# Reshaping a minibinder against a pentapeptide repeat protein

The target was a pentapeptide repeat-containing protein from Enterobacterales: MITIKFKTNEIREFNLDSLDRVNFDEEQLHAAIFDGLSLYKASFIKTNLRSAELSRCYLNKAVFIEALLMNAYLKYSVLTNSDFSSSRLSGACFFKADMRNANLSQADVFGVEFNGADLRGANFCGVERIDSASFDKALYDKKTIWPENFSVDLKGLILVC

The starting design was a 63-residue minibinder: SRERFDALEALLDALNRGDSPEKRAALQAFLESQGIRPPGPNATASELRRGARRLEERMIEER

Two binder helices covered the site. On helix 1, F5 lay against target K7, T8, A31 and S51, while E9, D13 and N16 formed a polar network with target H30, R50, S51, N71 and S90. Helix 3 faced target K7, E53, Y73 and E113, and the binder's tail reached target F6 and N9.

All structures and binding effects here were computed, not measured. Each round modified the working design, the best one so far, and replacements always refer to binder residues.

## Round 1: N16D/G18M/R53K/I60A

With N16D/G18M/R53K/I60A, recognition of the target was predicted to deteriorate sharply. Binder N16 had hydrogen-bonded to target N71 and the S90 backbone, R53 had paired with target E53, and I60 had rested on target K7. The variant could not be placed reliably, so no single replacement could be blamed.

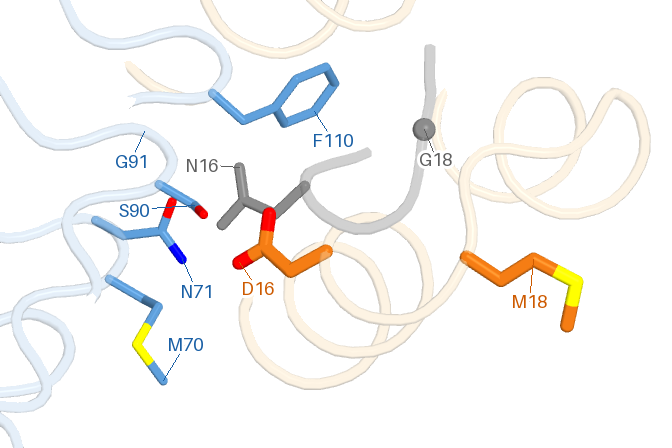
N16D and G18M near target N71, S90 and F110, with old side chains gray, new ones orange and target residues blue. In every panel, a dashed line is a polar contact in that particular model; a bond that most other predictions lack is treated as absent in the text.

## Round 2: F5R/E9D/P39F/E56Q

Compared with the working design, the binder carrying F5R/E9D/P39F/E56Q showed a large loss of predicted affinity. No dependable complex emerged. Arginine may have suited the aromatic seat beside target K7 poorly, and the shorter aspartate may have fallen short of target H30, R50 and S51.

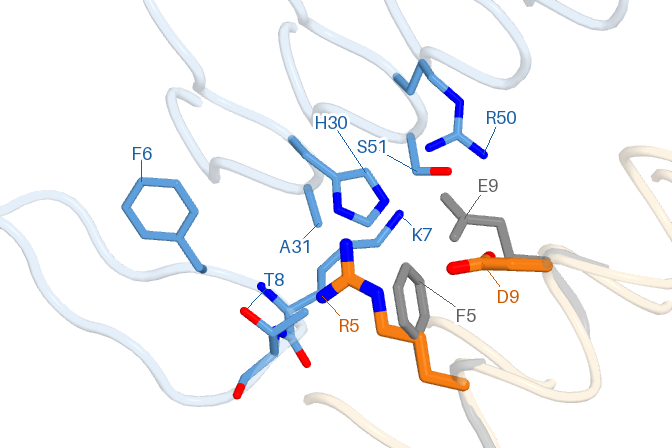
F5R and E9D, overlaid on the earlier pose, near target K7, T8, H30, R50 and S51.

## Round 3: L12N/L15I/D19I/R53I

L12N/L15I/D19I/R53I was expected to strongly disfavor complex formation. Binder L12 had leaned on target N71, and isoleucine could not reproduce the salt bridge from R53 to target E53. Either change might have mattered, but the new geometry was uncertain.

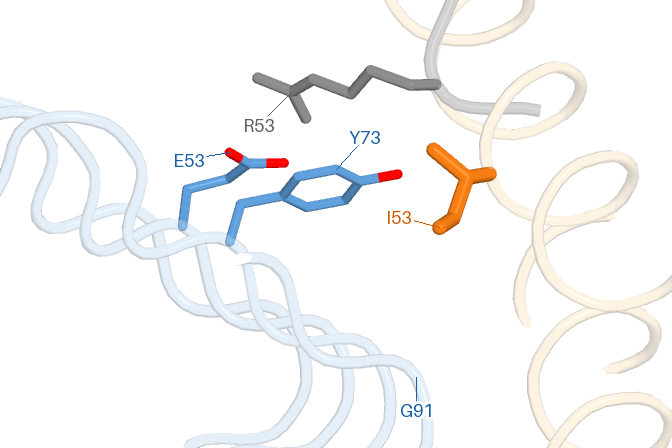
R53I beside target E53, Y73 and G91.

## Round 4: S46M/E56V

For S46M/E56V, the computed verdict was improved binding. Binder S46 had lacked a steady partner, whereas methionine brushed the target around G111, E113 and S134. Valine gave up E56's salt bridge to target K7 and hydrogen bond to Y73, but removed a negative charge beside target E53. Binder R63 also lost its bond to the target F6 backbone. Charge relief or added nonpolar contact may have outweighed these losses, and both replacements were carried forward.

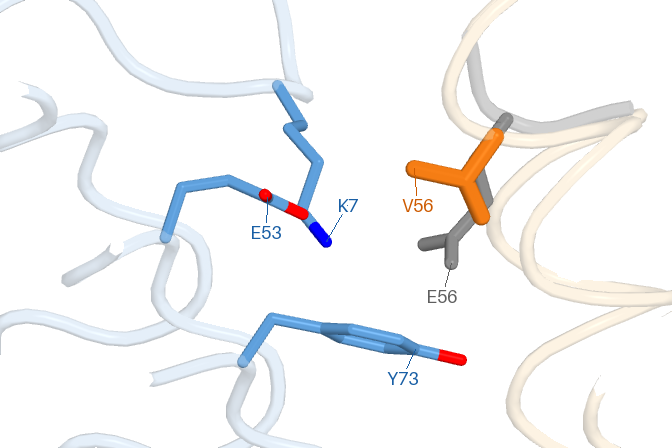
E56V among target K7, E53 and Y73.

## Round 5: E9G

The binder was changed by E9G, and severe impairment of predicted binding followed. The glutamate had hydrogen-bonded to target H30 and S51 and formed a salt bridge with target R50. Glycine kept none of this. Binder F5 also lost contact with target S51, and D13 its bond to target N71, suggesting that E9 helped seat its neighbours. Glycine may also have loosened the helix.

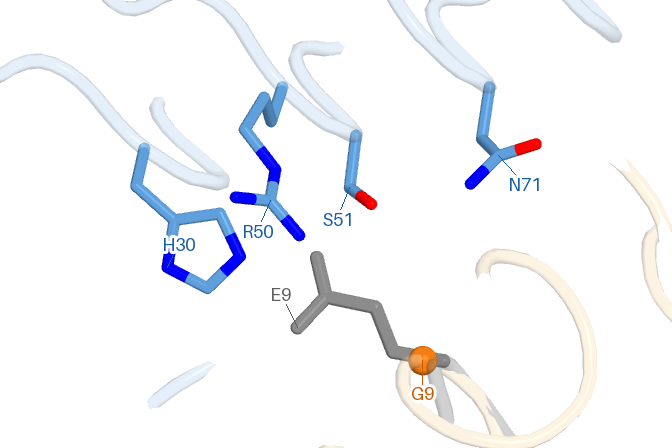
E9G facing target H30, R50, S51 and N71.

## Round 6: D13E/L15F

With D13E/L15F, recognition was predicted to deteriorate. The longer acid at binder position 13 kept the salt bridge to target R50 but lost the hydrogen bond to target N71. At position 15, phenylalanine only grazed target F110, as leucine had. This round could not separate the two effects.

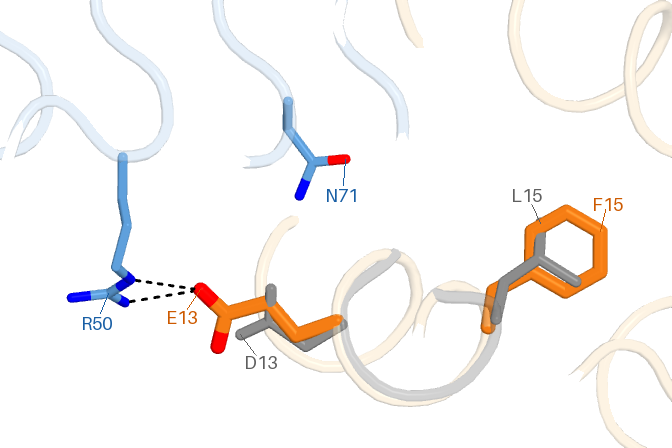
D13E and L15F with target R50 and N71.

## Round 7: R2I

Against the working design, the binder carrying R2I showed essentially no change in predicted affinity. Both side chains rested on target T8, which suggested that this contact needed no positive charge. The working design kept R2.

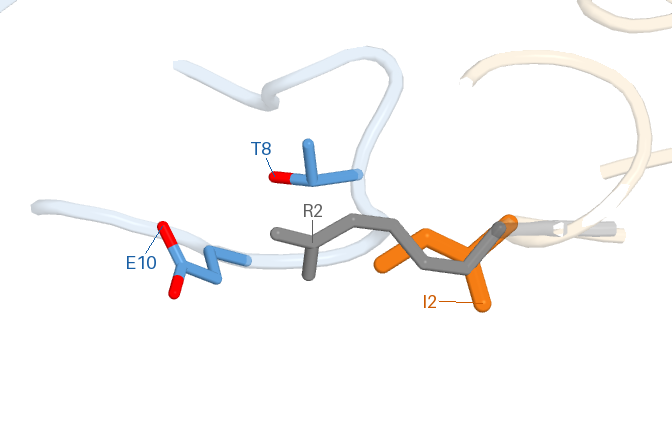
R2I near target T8 and E10.

## Round 8: L12A/R49Q

L12A/R49Q was expected to hinder complex formation greatly. Binder L12 had sat against target N71 and R49 against target G91. Shortening both may have left gaps, although no trustworthy arrangement was obtained to confirm this.

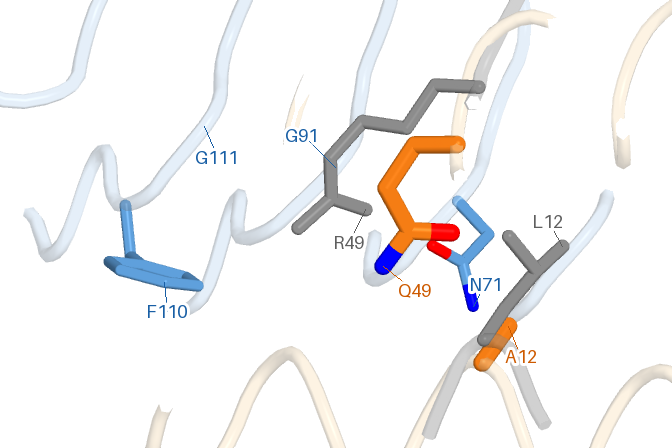
R49Q and L12A near target N71, G91 and F110.

## Round 9: L15V/R49W

For L15V/R49W, the computed verdict was much weaker binding. The variant's position on the target was unresolved. A rigid tryptophan may have fitted poorly where flexible arginine met target G91, and valine supports a helix less well than leucine.

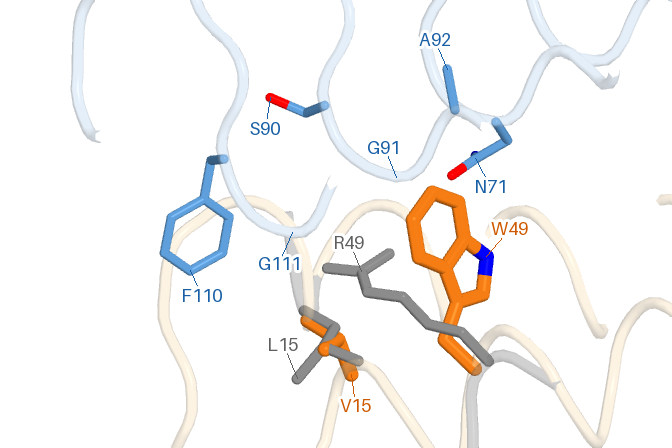
R49W and L15V, overlaid on the earlier pose, near target S90, G91 and F110.

## Round 10: D13Q/R49Y/R53L/R63Y

The binder received D13Q/R49Y/R53L/R63Y, and modelled binding was badly impaired. Glutamine removed the charge that had paired with target R50, while the side chains meeting target G91 and Y73 also changed. Without a credible complex, the cause remained open.

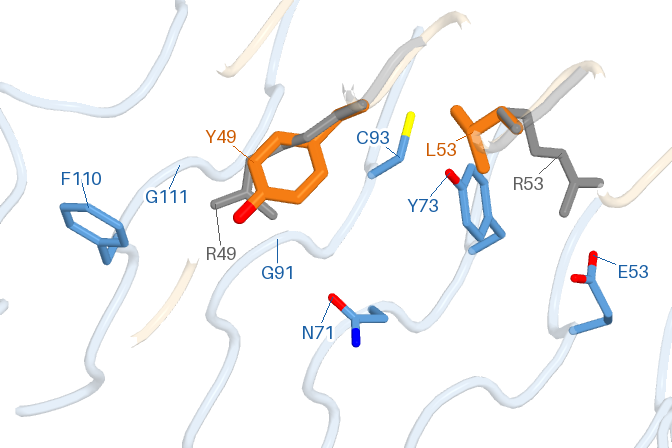
R53L and R49Y, overlaid on the earlier pose, near target E53, Y73 and G91.

## Round 11: L15F

With L15F alone, recognition was predicted to worsen. Old and new side chains both merely skimmed target F110, so the contacts did not explain the decline. It did mean that round 6 could not be blamed simply on D13E.

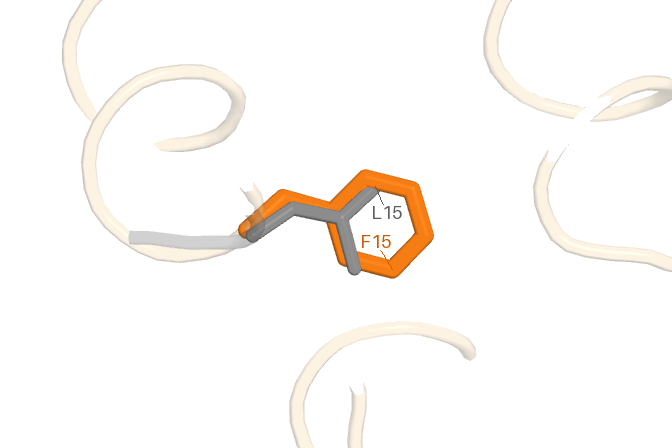
L15F, with no target residue close enough to draw.

## Round 12: R2E/R53Y/V56W/R63F

Relative to the working design, the R2E/R53Y/V56W/R63F binder showed a steep fall in predicted affinity. Binder R53 had lain on target Y73, and V56 had lightly met target K7 and E53. Two large rings a helical turn apart may have crowded this patch, but the variant could not be positioned with confidence.

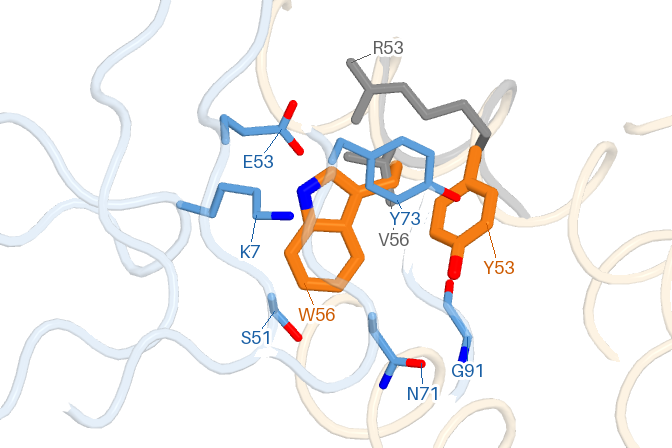
R53Y and V56W, overlaid on the earlier pose, near target K7, E53 and Y73.

## Round 13: L15K

L15K was expected to disfavor complex formation heavily. No reliable binding mode remained, which leucine's faint contact with target F110 could hardly explain. Since phenylalanine had also done poorly, leucine's shape and nonpolar character may have supported the binder's own fold.

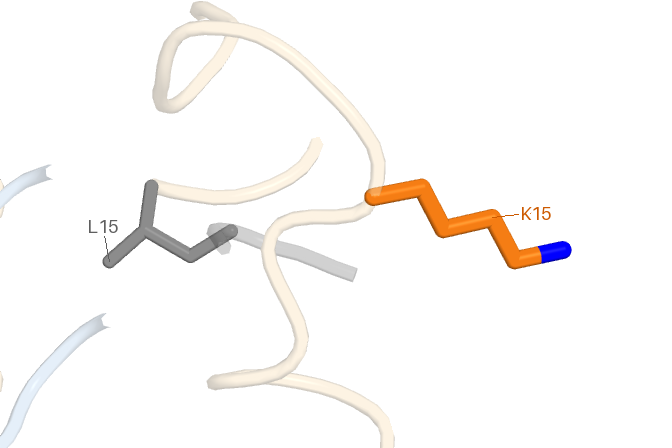
L15K, overlaid on the earlier pose, with no target residue near enough to draw.

## Round 14: D13Q/N16Y/R53H/I60K

For D13Q/N16Y/R53H/I60K, the computed verdict was far weaker binding. Binder D13 and N16 had both hydrogen-bonded to target N71, and D13 had paired with target R50. Neutralizing one and enlarging the other may have broken that network, though four replacements and an uncertain structure prevented assigning blame.

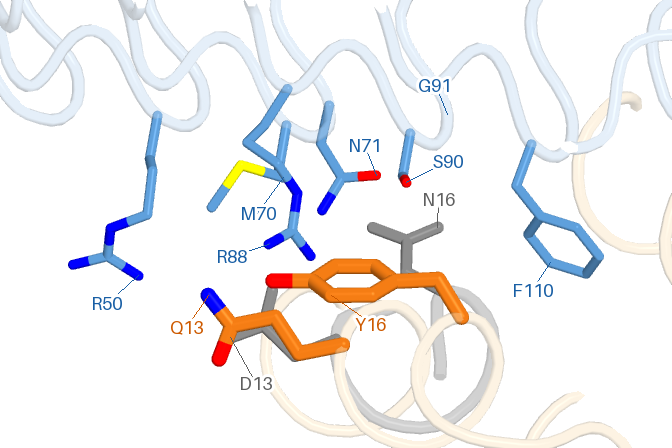
N16Y and D13Q near target R50, N71 and S90.

## Round 15: R50H/R63F

The binder was changed by R50H/R63F, with little net effect on predicted binding. Histidine exchanged the salt bridge to target E113 for a hydrogen bond. Phenylalanine removed a positive charge near target K5 and settled against K5 and N9. The replacements may have been neutral or offset each other, and neither was kept.

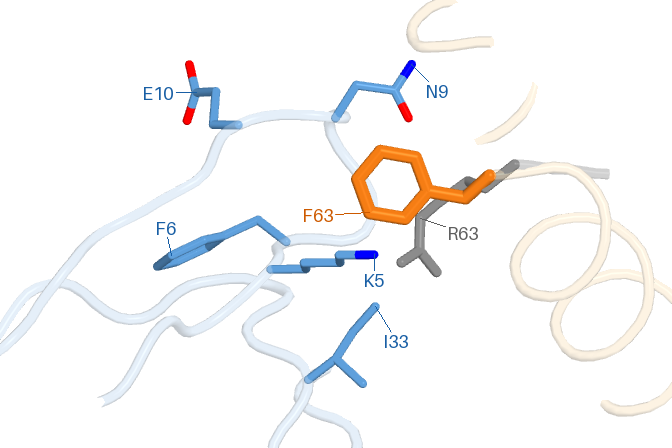
R63F near target K5, F6 and N9.

## Round 16: R53H

With R53H, recognition was predicted to improve. In the working design, the arginine had simply rested on target Y73. Histidine kept that contact, hydrogen-bonded to target E53 and K75, and lay against K75. The compact ring may have let helix 3 sit more snugly: the binder R49 backbone gained a bond to target Y73, while V56 and I60 closed on target K7 and I33, respectively. R53H was carried forward, and its result pointed to the other replacements, or their combination with it, as the trouble in round 14.

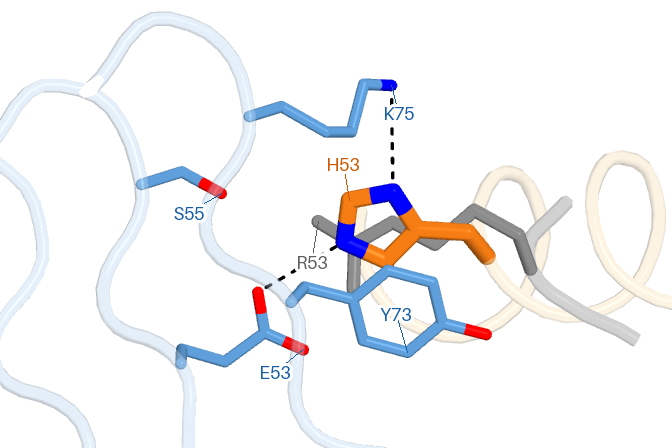
R53H among target E53, S55, Y73 and K75.

## Round 17: R2A/D6L/G51A/R63Q

Compared with the working design, the binder carrying R2A/D6L/G51A/R63Q gained predicted affinity. Binder A2 still met target T8, and L6 newly brushed target H30. Q63 kept arginine's hydrogen bonds to the target F6 backbone and N9 without bringing a positive charge near target K5. Binder A51 had no steady partner but may have stiffened helix 3. Although binder H53 lost its bond to target K75, all four replacements were kept, with none earning individual credit.

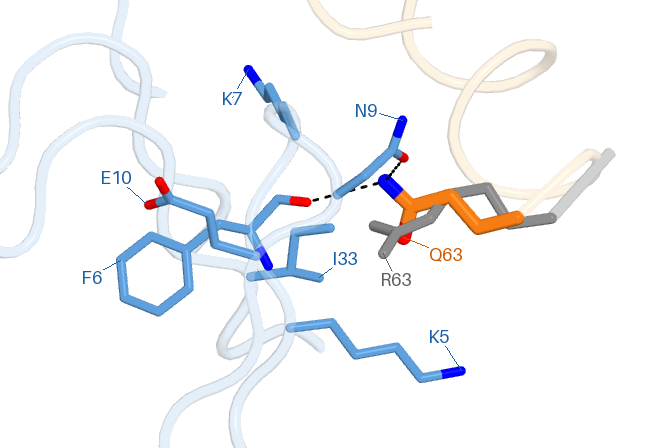
R63Q near target K5, F6 and N9.

## Round 18: R50Y/E57Y

R50Y/E57Y was expected to disfavor complex formation. Binder Y50 touched and hydrogen-bonded to target E113 in place of a salt bridge, while position 57 made only glancing contacts before and after. The lost charge pair was a doubtful explanation, since round 15 had also removed it with little net change. Neither replacement was kept.

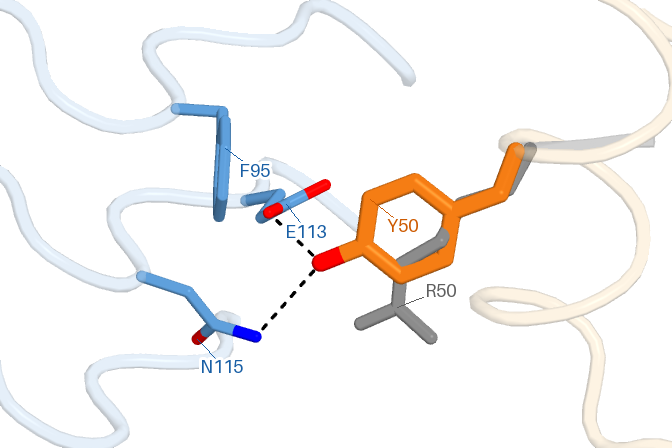
R50Y near target F95, E113 and N115.

## The final design

The best design came from round 17 and carried R2A/D6L/S46M/G51A/R53H/E56V/R63Q. Its predicted binding was far better than the starting design's, and its interface was modelled with confidence.

Its sequence was: SAERFLALEALLDALNRGDSPEKRAALQAFLESQGIRPPGPNATAMELRRAAHRLVERMIEEQ

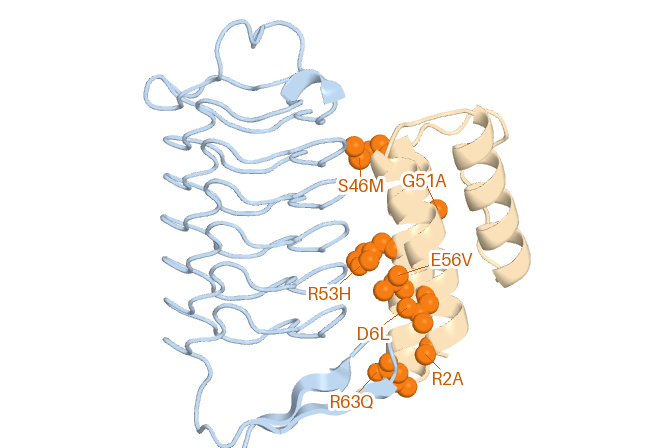
The final complex, with the target pale blue, the binder pale orange and side chains that differ from the start as orange spheres.

## What the target wanted

On binder helix 1, the predictions most clearly favored glutamate at 9, facing target H30, R50 and S51. The best design also retained aromatic F5, aliphatic L12, acidic D13 and the amide N16, although these were only ever replaced in combinations. Leucine was preferred at 15 despite its slight contact.

On helix 3, the predictions favored histidine at 53, against target E53 and Y73. Methionine at 46 and a small nonpolar residue at 56 were favored as a pair, alongside the retained binder R49, R50 and I60. The ends were more tolerant: position 2 needed no charge, and neutral glutamine served at 63.

The predictions argued against glycine at binder position 9 and phenylalanine or lysine at 15. More tentatively, they discouraged disturbing the polar network around target R50 and N71, or placing large aromatic rings at binder positions 49, 53 and 56.